# Design review: a nanobody against a Flavobacteriales DUF2158 domain-containing protein

The binder covers a surface made mostly of β-strands on a DUF2158 domain-containing protein from Flavobacteriales. Valines and other nonpolar residues share this face with lysines, a glutamate and several uncharged polar side chains. All structures and binding effects here are computed predictions, not laboratory measurements.

Target sequence: MKTKEINIGDKIFHKSNSTIVWVVERITDDEVSCSTVIKETLEQKKETFTITSIEKCSEPTFYVSKRTNNNRY

Starting nanobody (VHH): DVQLVESGGGLVQPGGSLRLSCAASESISGIFFMAWYRQGPGEQRELVAVILVFGDGSYADSVKGRFTISRDNAKNMVYLLMSNLRPEDTAVYYCNRLNSGPWGQGTQVTVSS

A model of the two together, with the target as the first chain:
């Protein structure tokens, strides 16, 4: 099993809390700088995560059907 | 810098609807957060809605359920669909990148009977 490559502009989550999605703004050696908007306050929040602590969000077009890359259902 | 031109404002009765448009002079596919702001008479400019590059919108409490932000990255357009308008929505509306300037001229929305 191999971690997907992370690119600037990707939609990601931190493995400790998958309910918050982030956009990748910058990538360095082993870290990503990312940001999100807090829905309740509309404030921008920025964080830096290690690449191993995050995962790309799946972007299925089907809420009740399988995903295109066959990794999830 | 990116030029942003707002349009679609006008005079509308309470309960009415308008769709605002924001045309960008350059590609917005690399702009991760786009937003609509408004400024009423004698008020400070306030953030109304934010849309992420992936299409998810977030809204100020005062407009939730009535306004919908959207973007079309291929056309370099951002929209604000406003429904069930109230007199307190009267303001000049501005489109911009989140937490960025400079500001365009905006588009006036007036909600009056």
């Amino acid at each position: 099993m191999k971690t997907k490559e992370i690119n600037i502009g990707d939609k990601i989550f931190h493995k400790s809390n998958s309910t918050i999605v982030w956009v990748v703004e910058r990538i360095t050696d082993d870290e990503v700088s990312c940001s999100t908007v807090i829905k309740e306050t509309l404030e921008q929040k920025k964080e830096t995560f290690t690449i191993t602590s995050i995962e790309k969000c799946s972007e299925p077009t089907f809420y009740v059907s399988k995903r295109t890359n066959n990794n999830r259902y | 810098d990116v030029q942003l031109v707002e349009s679609g404002g006008g005079l509308v009765q309470p309960g009415g609807s308008l769709r605002l448009s924001c045309a960008a002079s350059e590609s917005i596919s690399g702009i991760f957060f786009m937003a609509w702001y408004r400024q009423g008479p004698g008020e400070q400019r306030e953030l109304v809605a934010v849309i992420l590059v992936f299409g998810d919108g977030s809204y100020a409490d005062s407009v939730k359920g009535r306004f919908t932000i959207s973007r079309d990255n291929a056309k370099n357009m951002v929209y604000l669909l406003m429904s069930n308008l109230r007199p307190e929505d009267t303001a000049v509306y501005y489109c911009n990148r989140l937490n960025s300037g400079p500001w365009g001229q905006g588009t006036q929305v007036t909600v009056s009977s």

Numbering runs sequentially along each chain and follows no antibody scheme. The target's strands contribute Gly9, Lys11, Val23 to Glu25, Ser35 to Val37, Leu42 and Gln44 to the site, and its loops add Ile8 and Lys39. Every substitution is in the binder. Each mutant is built from and compared with the template, the best design so far.

## 1. L52S/Y59L

In CDR2, Leu52 has no stable target contact, and Tyr59 only grazes target Lys39 and Leu42. Predicted binding after L52S/Y59L is on par with that of the template, which is retained. Ser52 also makes no lasting contact and Leu59 brushes the same pair, so the interface probably changes little.

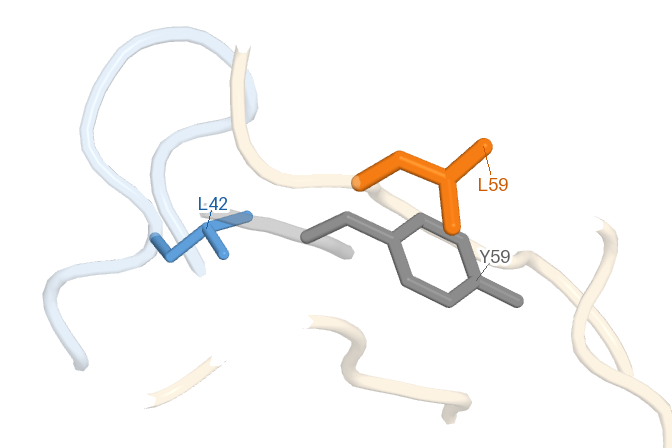
Y59L beside target Leu42, with the old side chain gray, the new one orange and the target's residues blue. In every panel, a dashed line is a polar contact in that particular model; the text counts only contacts that most of the models share.

## 2. L52S/G57P

The substitution at non-contacting Leu52 is now paired with one at Gly57, whose backbone hydrogen-bonds to target Lys39. In the prediction, the pair seems to help binding, and this mutant becomes the template. Pro57 keeps the bond, while Ser52 gains no contact. Proline may stiffen CDR2 in a suitable shape, but neither substitution is tested alone, so the credit stays with the pair.

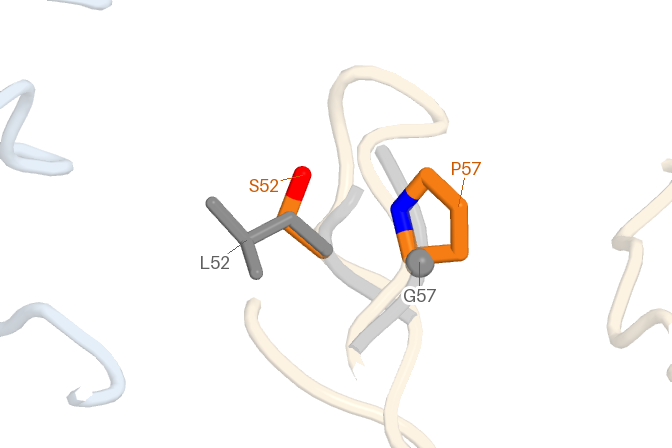
G57P and L52S, with no target residue near enough to draw.

## 3. Y59K/L98P

Tyr59 lightly touches target Lys39 and Leu42, and Leu98 in CDR3 rests against target Gln44. For this binder, Y59K/L98P is predicted to hinder binding severely, and it is dropped. The mutant cannot be placed reliably on the target. Proline might distort CDR3, or the new lysine might repel target Lys39.

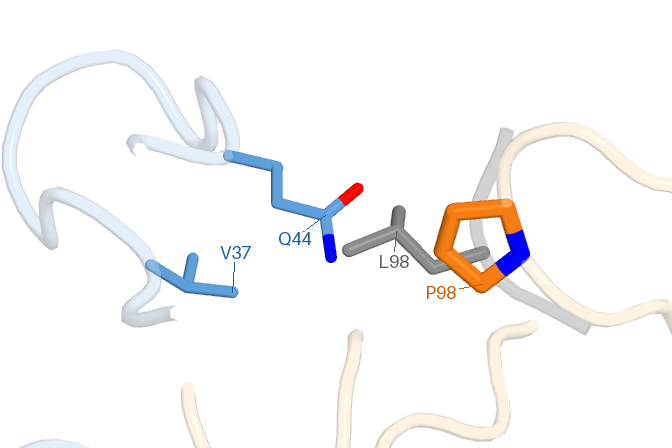
L98P laid onto the template's pose, near target Val37 and Gln44.

## 4. F54P/L98I

Phe54 in CDR2 lies against target Gly9, Asp10, Lys11 and Val23, while Leu98 meets target Gln44. Benchmarked against the template, this mutant ranks far lower for predicted binding and is set aside. No dependable binding geometry emerges. A proline-constrained CDR2 or a poorly fitting β-branched isoleucine could each be responsible.

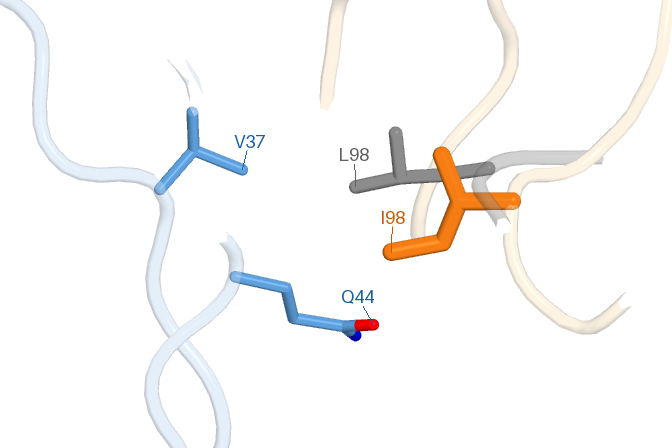
L98I laid onto the template's pose, beside target Val37 and Gln44.

## 5. F32Y

Phe32 in CDR1 covers target Ile8, Gly9, Val23 and Glu25. The computed effect of F32Y on binding is neutral, and Phe32 stays. Tyr32 keeps these contacts except the one with Ile8, suggesting that the shared aromatic ring does most of the work.

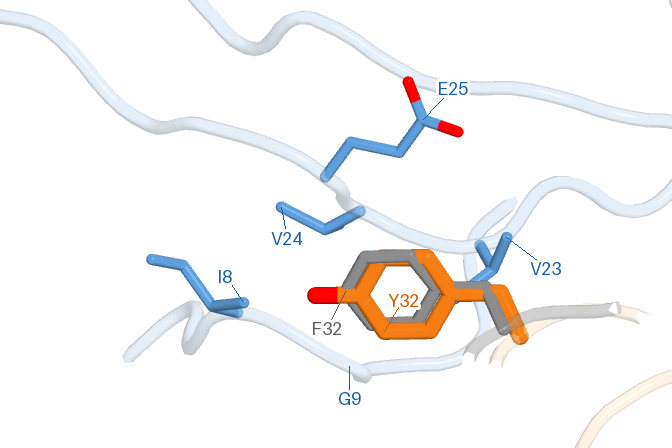
F32Y among target Ile8, Gly9, Val23, Val24 and Glu25.

## 6. P57Y

Pro57 holds target Lys39 through a backbone hydrogen bond. Modelled binding after P57Y is far worse than that of the template, so proline remains. The mutant's placement is uncertain. Since glycine and proline both support the bond, this part of CDR2 may need a compact residue to keep its shape.

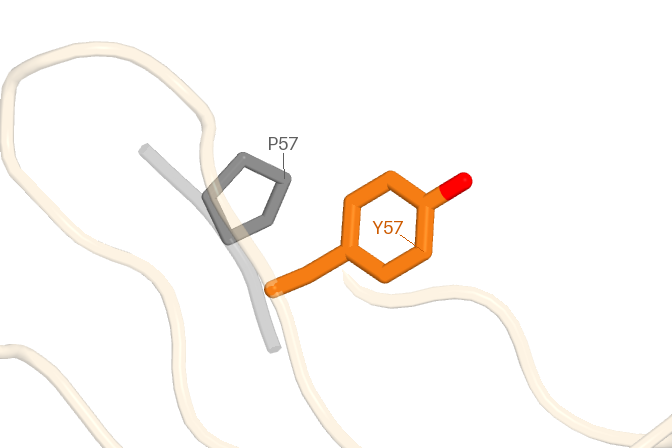
P57Y, with no target residue within drawing distance.

## 7. I31F

Ile31 sits in CDR1 without a persistent target contact. The I31F substitution looks binding-neutral in the prediction and is not carried forward. Phe31 does not engage the target either, so its extra nonpolar surface probably goes unused.

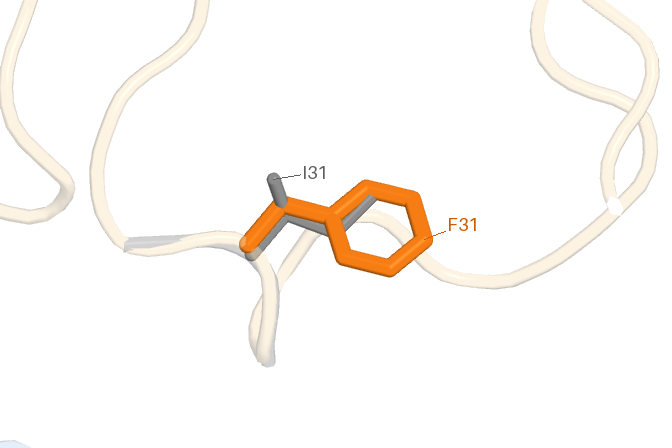
I31F, with no target residue close enough to show.

## 8. F33I

Phe33 in CDR1 spans target Val23, Ser35, Thr36 and Val37. For this binder, F33I is expected to hinder binding greatly, and the template stands. No trustworthy complex is obtained. A shorter, branched side chain probably cannot cover these strands as a flat ring does.

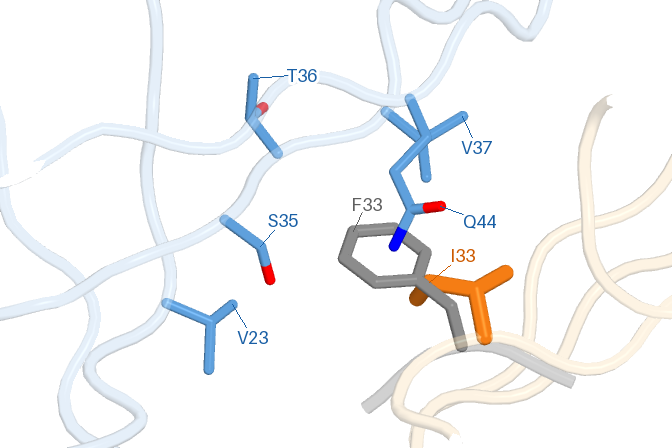
F33I facing target Val23, Ser35, Thr36, Val37 and Gln44.

## 9. F33W

The same Phe33, lying across target Val23 and Ser35 to Val37, now becomes tryptophan. Set against the template, the mutant ranks higher for predicted binding and replaces it. Trp33 still contacts target Val23, Thr36 and Val37, and it hydrogen-bonds to Ser35. The indole likely helps by keeping a broad aromatic face while adding an NH donor that phenylalanine lacks.

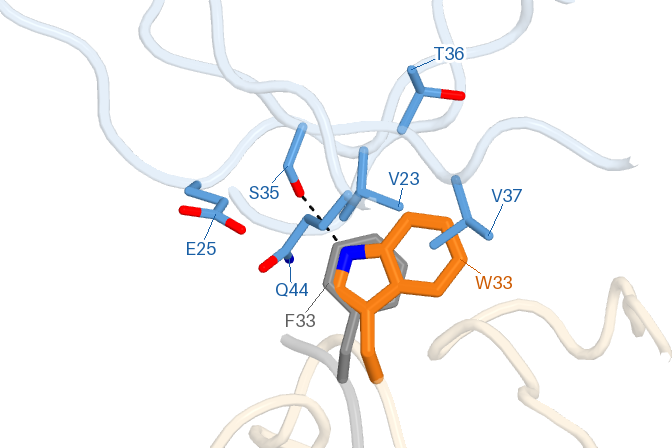
F33W with target Val23, Glu25, Ser35, Thr36, Val37 and Gln44.

## 10. V53W

Val53 in CDR2 makes only glancing contact with target Gly9 and Val23. The predicted effect of V53W on binding is strongly detrimental, so valine is kept. Trp53 presses against target Gly9, and binder Ser58 loses its hydrogen bond to target Lys39. The bulky ring may displace CDR2 enough to break a bond farther along the loop.

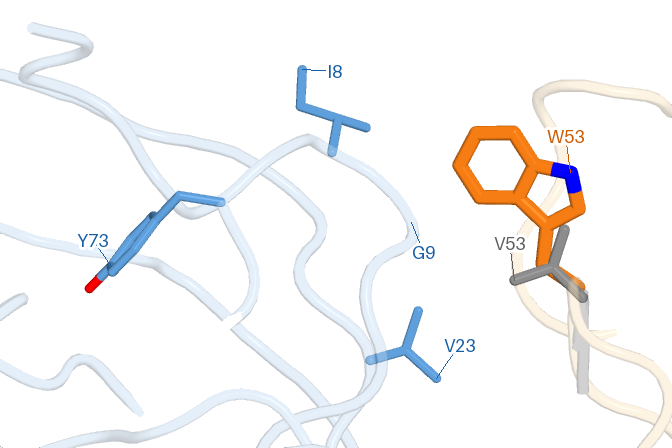
V53W near target Ile8, Gly9, Val23 and Tyr73.

## 11. L98N

Leu98, which leans on target Gln44, is here changed alone. Computed binding after L98N is much worse than that of the template, and leucine stays. The mutant has no well-defined bound position. Asparagine is similar in size but polar, which suggests that nonpolar packing matters here, even against a glutamine.

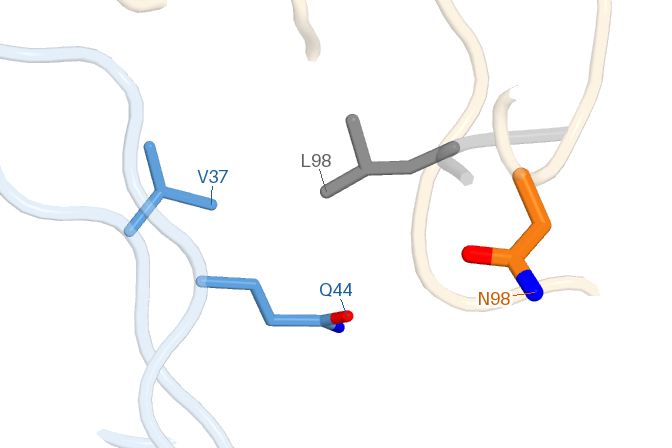
L98N overlaid on the template's pose, with target Val37 and Gln44.

## 12. F54N

In the current template, Phe54 contacts target Lys11, Val21 and Val23. F54N appears to help modelled binding and joins the template. Asn54 still lies against Lys11 and forms a hydrogen bond to the backbone of target Gly9. Satisfying an exposed backbone group may be worth more than the lost contact with the valines.

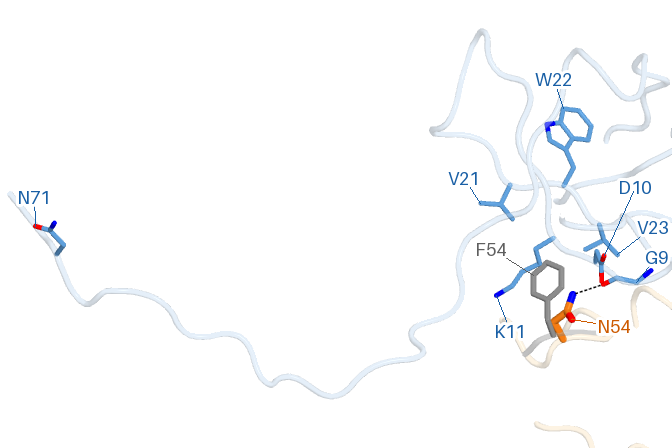
F54N amid target Gly9, Asp10, Lys11, Val21, Trp22, Val23 and Asn71.

## 13. V50I

Val50 in CDR2 just reaches target Val37. For this binder, V50I is predicted to hinder binding sharply, and it is discarded. No reliable arrangement of the complex is found. The slight original contact does not explain so large an effect, though space here may be tight.

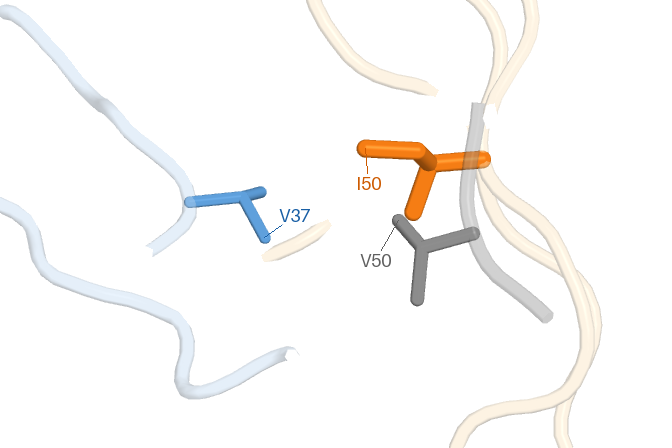
V50I next to target Val37.

## 14. S58D/N99R

Ser58 in CDR2 hydrogen-bonds to target Lys39, and Asn99 in CDR3 to target Gln44. Compared with the template, S58D/N99R ranks far lower for computed binding and is not adopted. Its bound orientation is unresolved. Although aspartate could in principle pair with lysine, both substitutions put charges in place of neutral hydrogen-bonding groups, and either might spoil the fit.

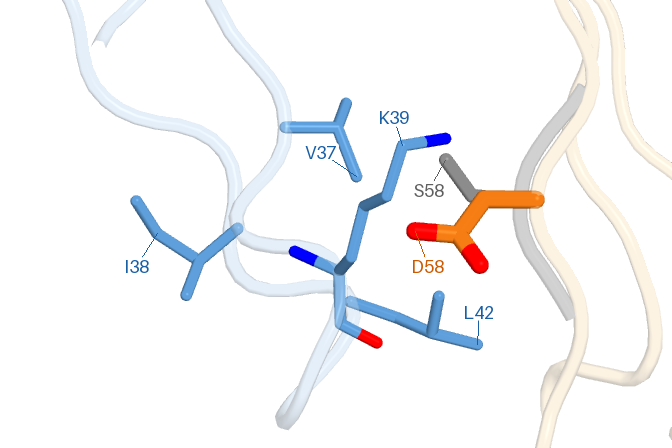
S58D laid onto the template's pose, near target Val37, Ile38, Lys39 and Leu42.

## 15. S58R/L98H

Ser58 bonds to target Lys39, while Leu98 sits against target Gln44. The modelled effect of S58R/L98H on binding is highly detrimental, leaving the template unchanged. The binder shifts, and neither new residue holds a steady contact. The hydrogen bonds from binder Pro57 to target Lys39 and from binder Asn99 to target Gln44 also disappear. Arginine repelling the lysine and histidine packing poorly are both plausible causes.

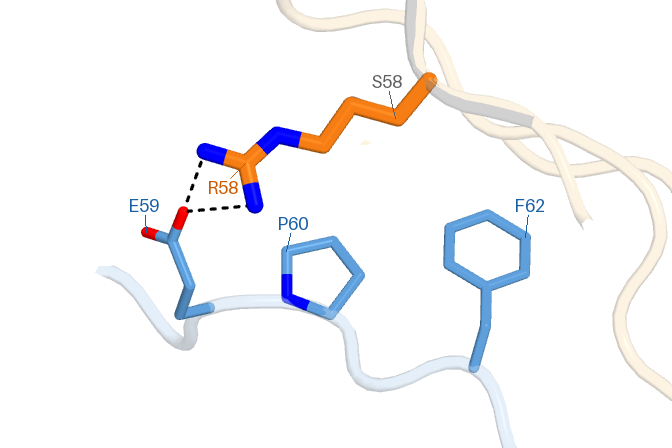
S58R with the template laid onto the mutant's pose, showing target Glu59, Pro60 and Phe62.

## 16. D56N

Asp56 in CDR2 forms a salt bridge with target Lys11. Predicted binding after D56N falls far below that of the template, so aspartate is retained. The mutant cannot be positioned with confidence. Asparagine keeps nearly the same shape, which points to the negative charge as the likely requirement.

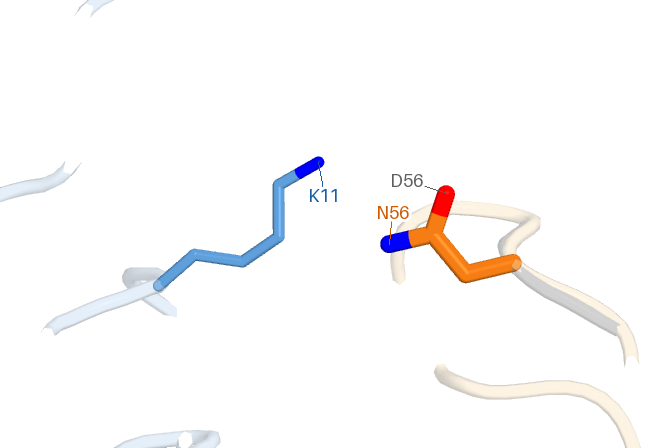
D56N overlaid on the template's pose, beside target Lys11.

## 17. V50W

Val50, in marginal contact with target Val37, now becomes tryptophan. In the prediction, V50W seems to hurt binding badly, and valine remains. No credible bound structure results. Together with V50I, this suggests little tolerance for added bulk at this position.

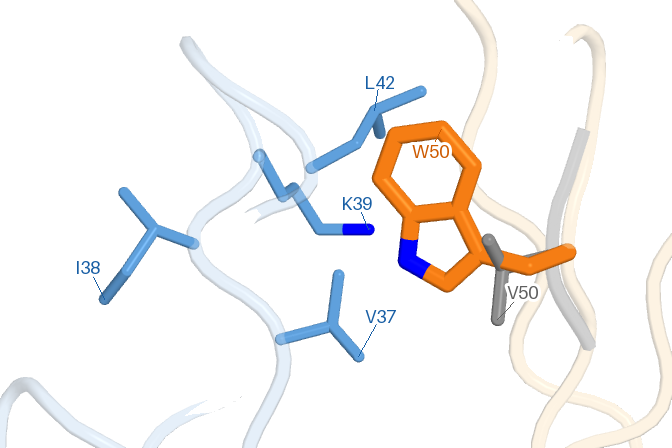
V50W laid onto the template's pose, near target Val37, Ile38, Lys39 and Leu42.

## The resulting design

The best design carries F33W/L52S/F54N/G57P. It ranks far above the starting nanobody for predicted binding, and its interface is modelled with confidence.

Final sequence: DVQLVESGGGLVQPGGSLRLSCAASESISGIFWMAWYRQGPGEQRELVAVISVNGDPSYADSVKGRFTISRDNAKNMVYLLMSNLRPEDTAVYYCNRLNSGPWGQGTQVTVSS

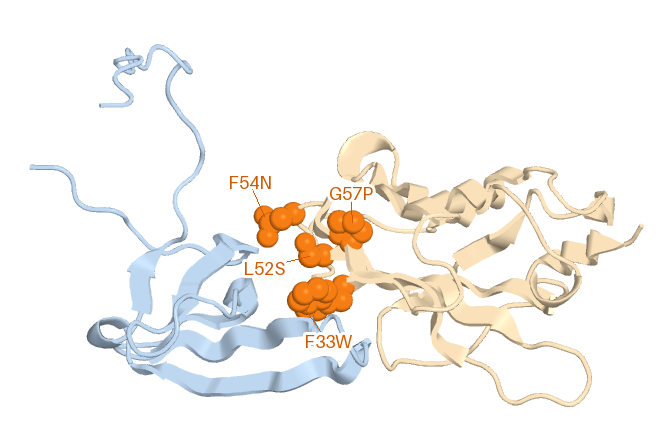
The whole final complex, with the target pale blue, the binder pale orange and the side chains that differ from the start as orange spheres.

## What this target wants from a binder

The predictions favor aromatic CDR1 residues over the strands around target Val23. Tryptophan is the preferred residue tried at binder position 33, where it also bonds to target Ser35. Position 32 accepts phenylalanine or tyrosine.

In CDR2 they favor precise polar contacts: Asn54 to the backbone of target Gly9, negatively charged Asp56 to target Lys11, and Ser58 and the Pro57 backbone to target Lys39. Pro57 is favored as a pair with Ser52. In CDR3, nonpolar Leu98 and hydrogen-bonding Asn99 hold target Gln44. Framework Leu47, which is never varied, rests on target Leu42.

The predictions argue against enlarging binder Val50 or Val53, placing tyrosine at 57, removing the ring at 33, neutralizing Asp56 or making Leu98 polar. Charged residues at 58 and 99 and prolines at 54 and 98 also warrant caution, although they appear only in double mutants.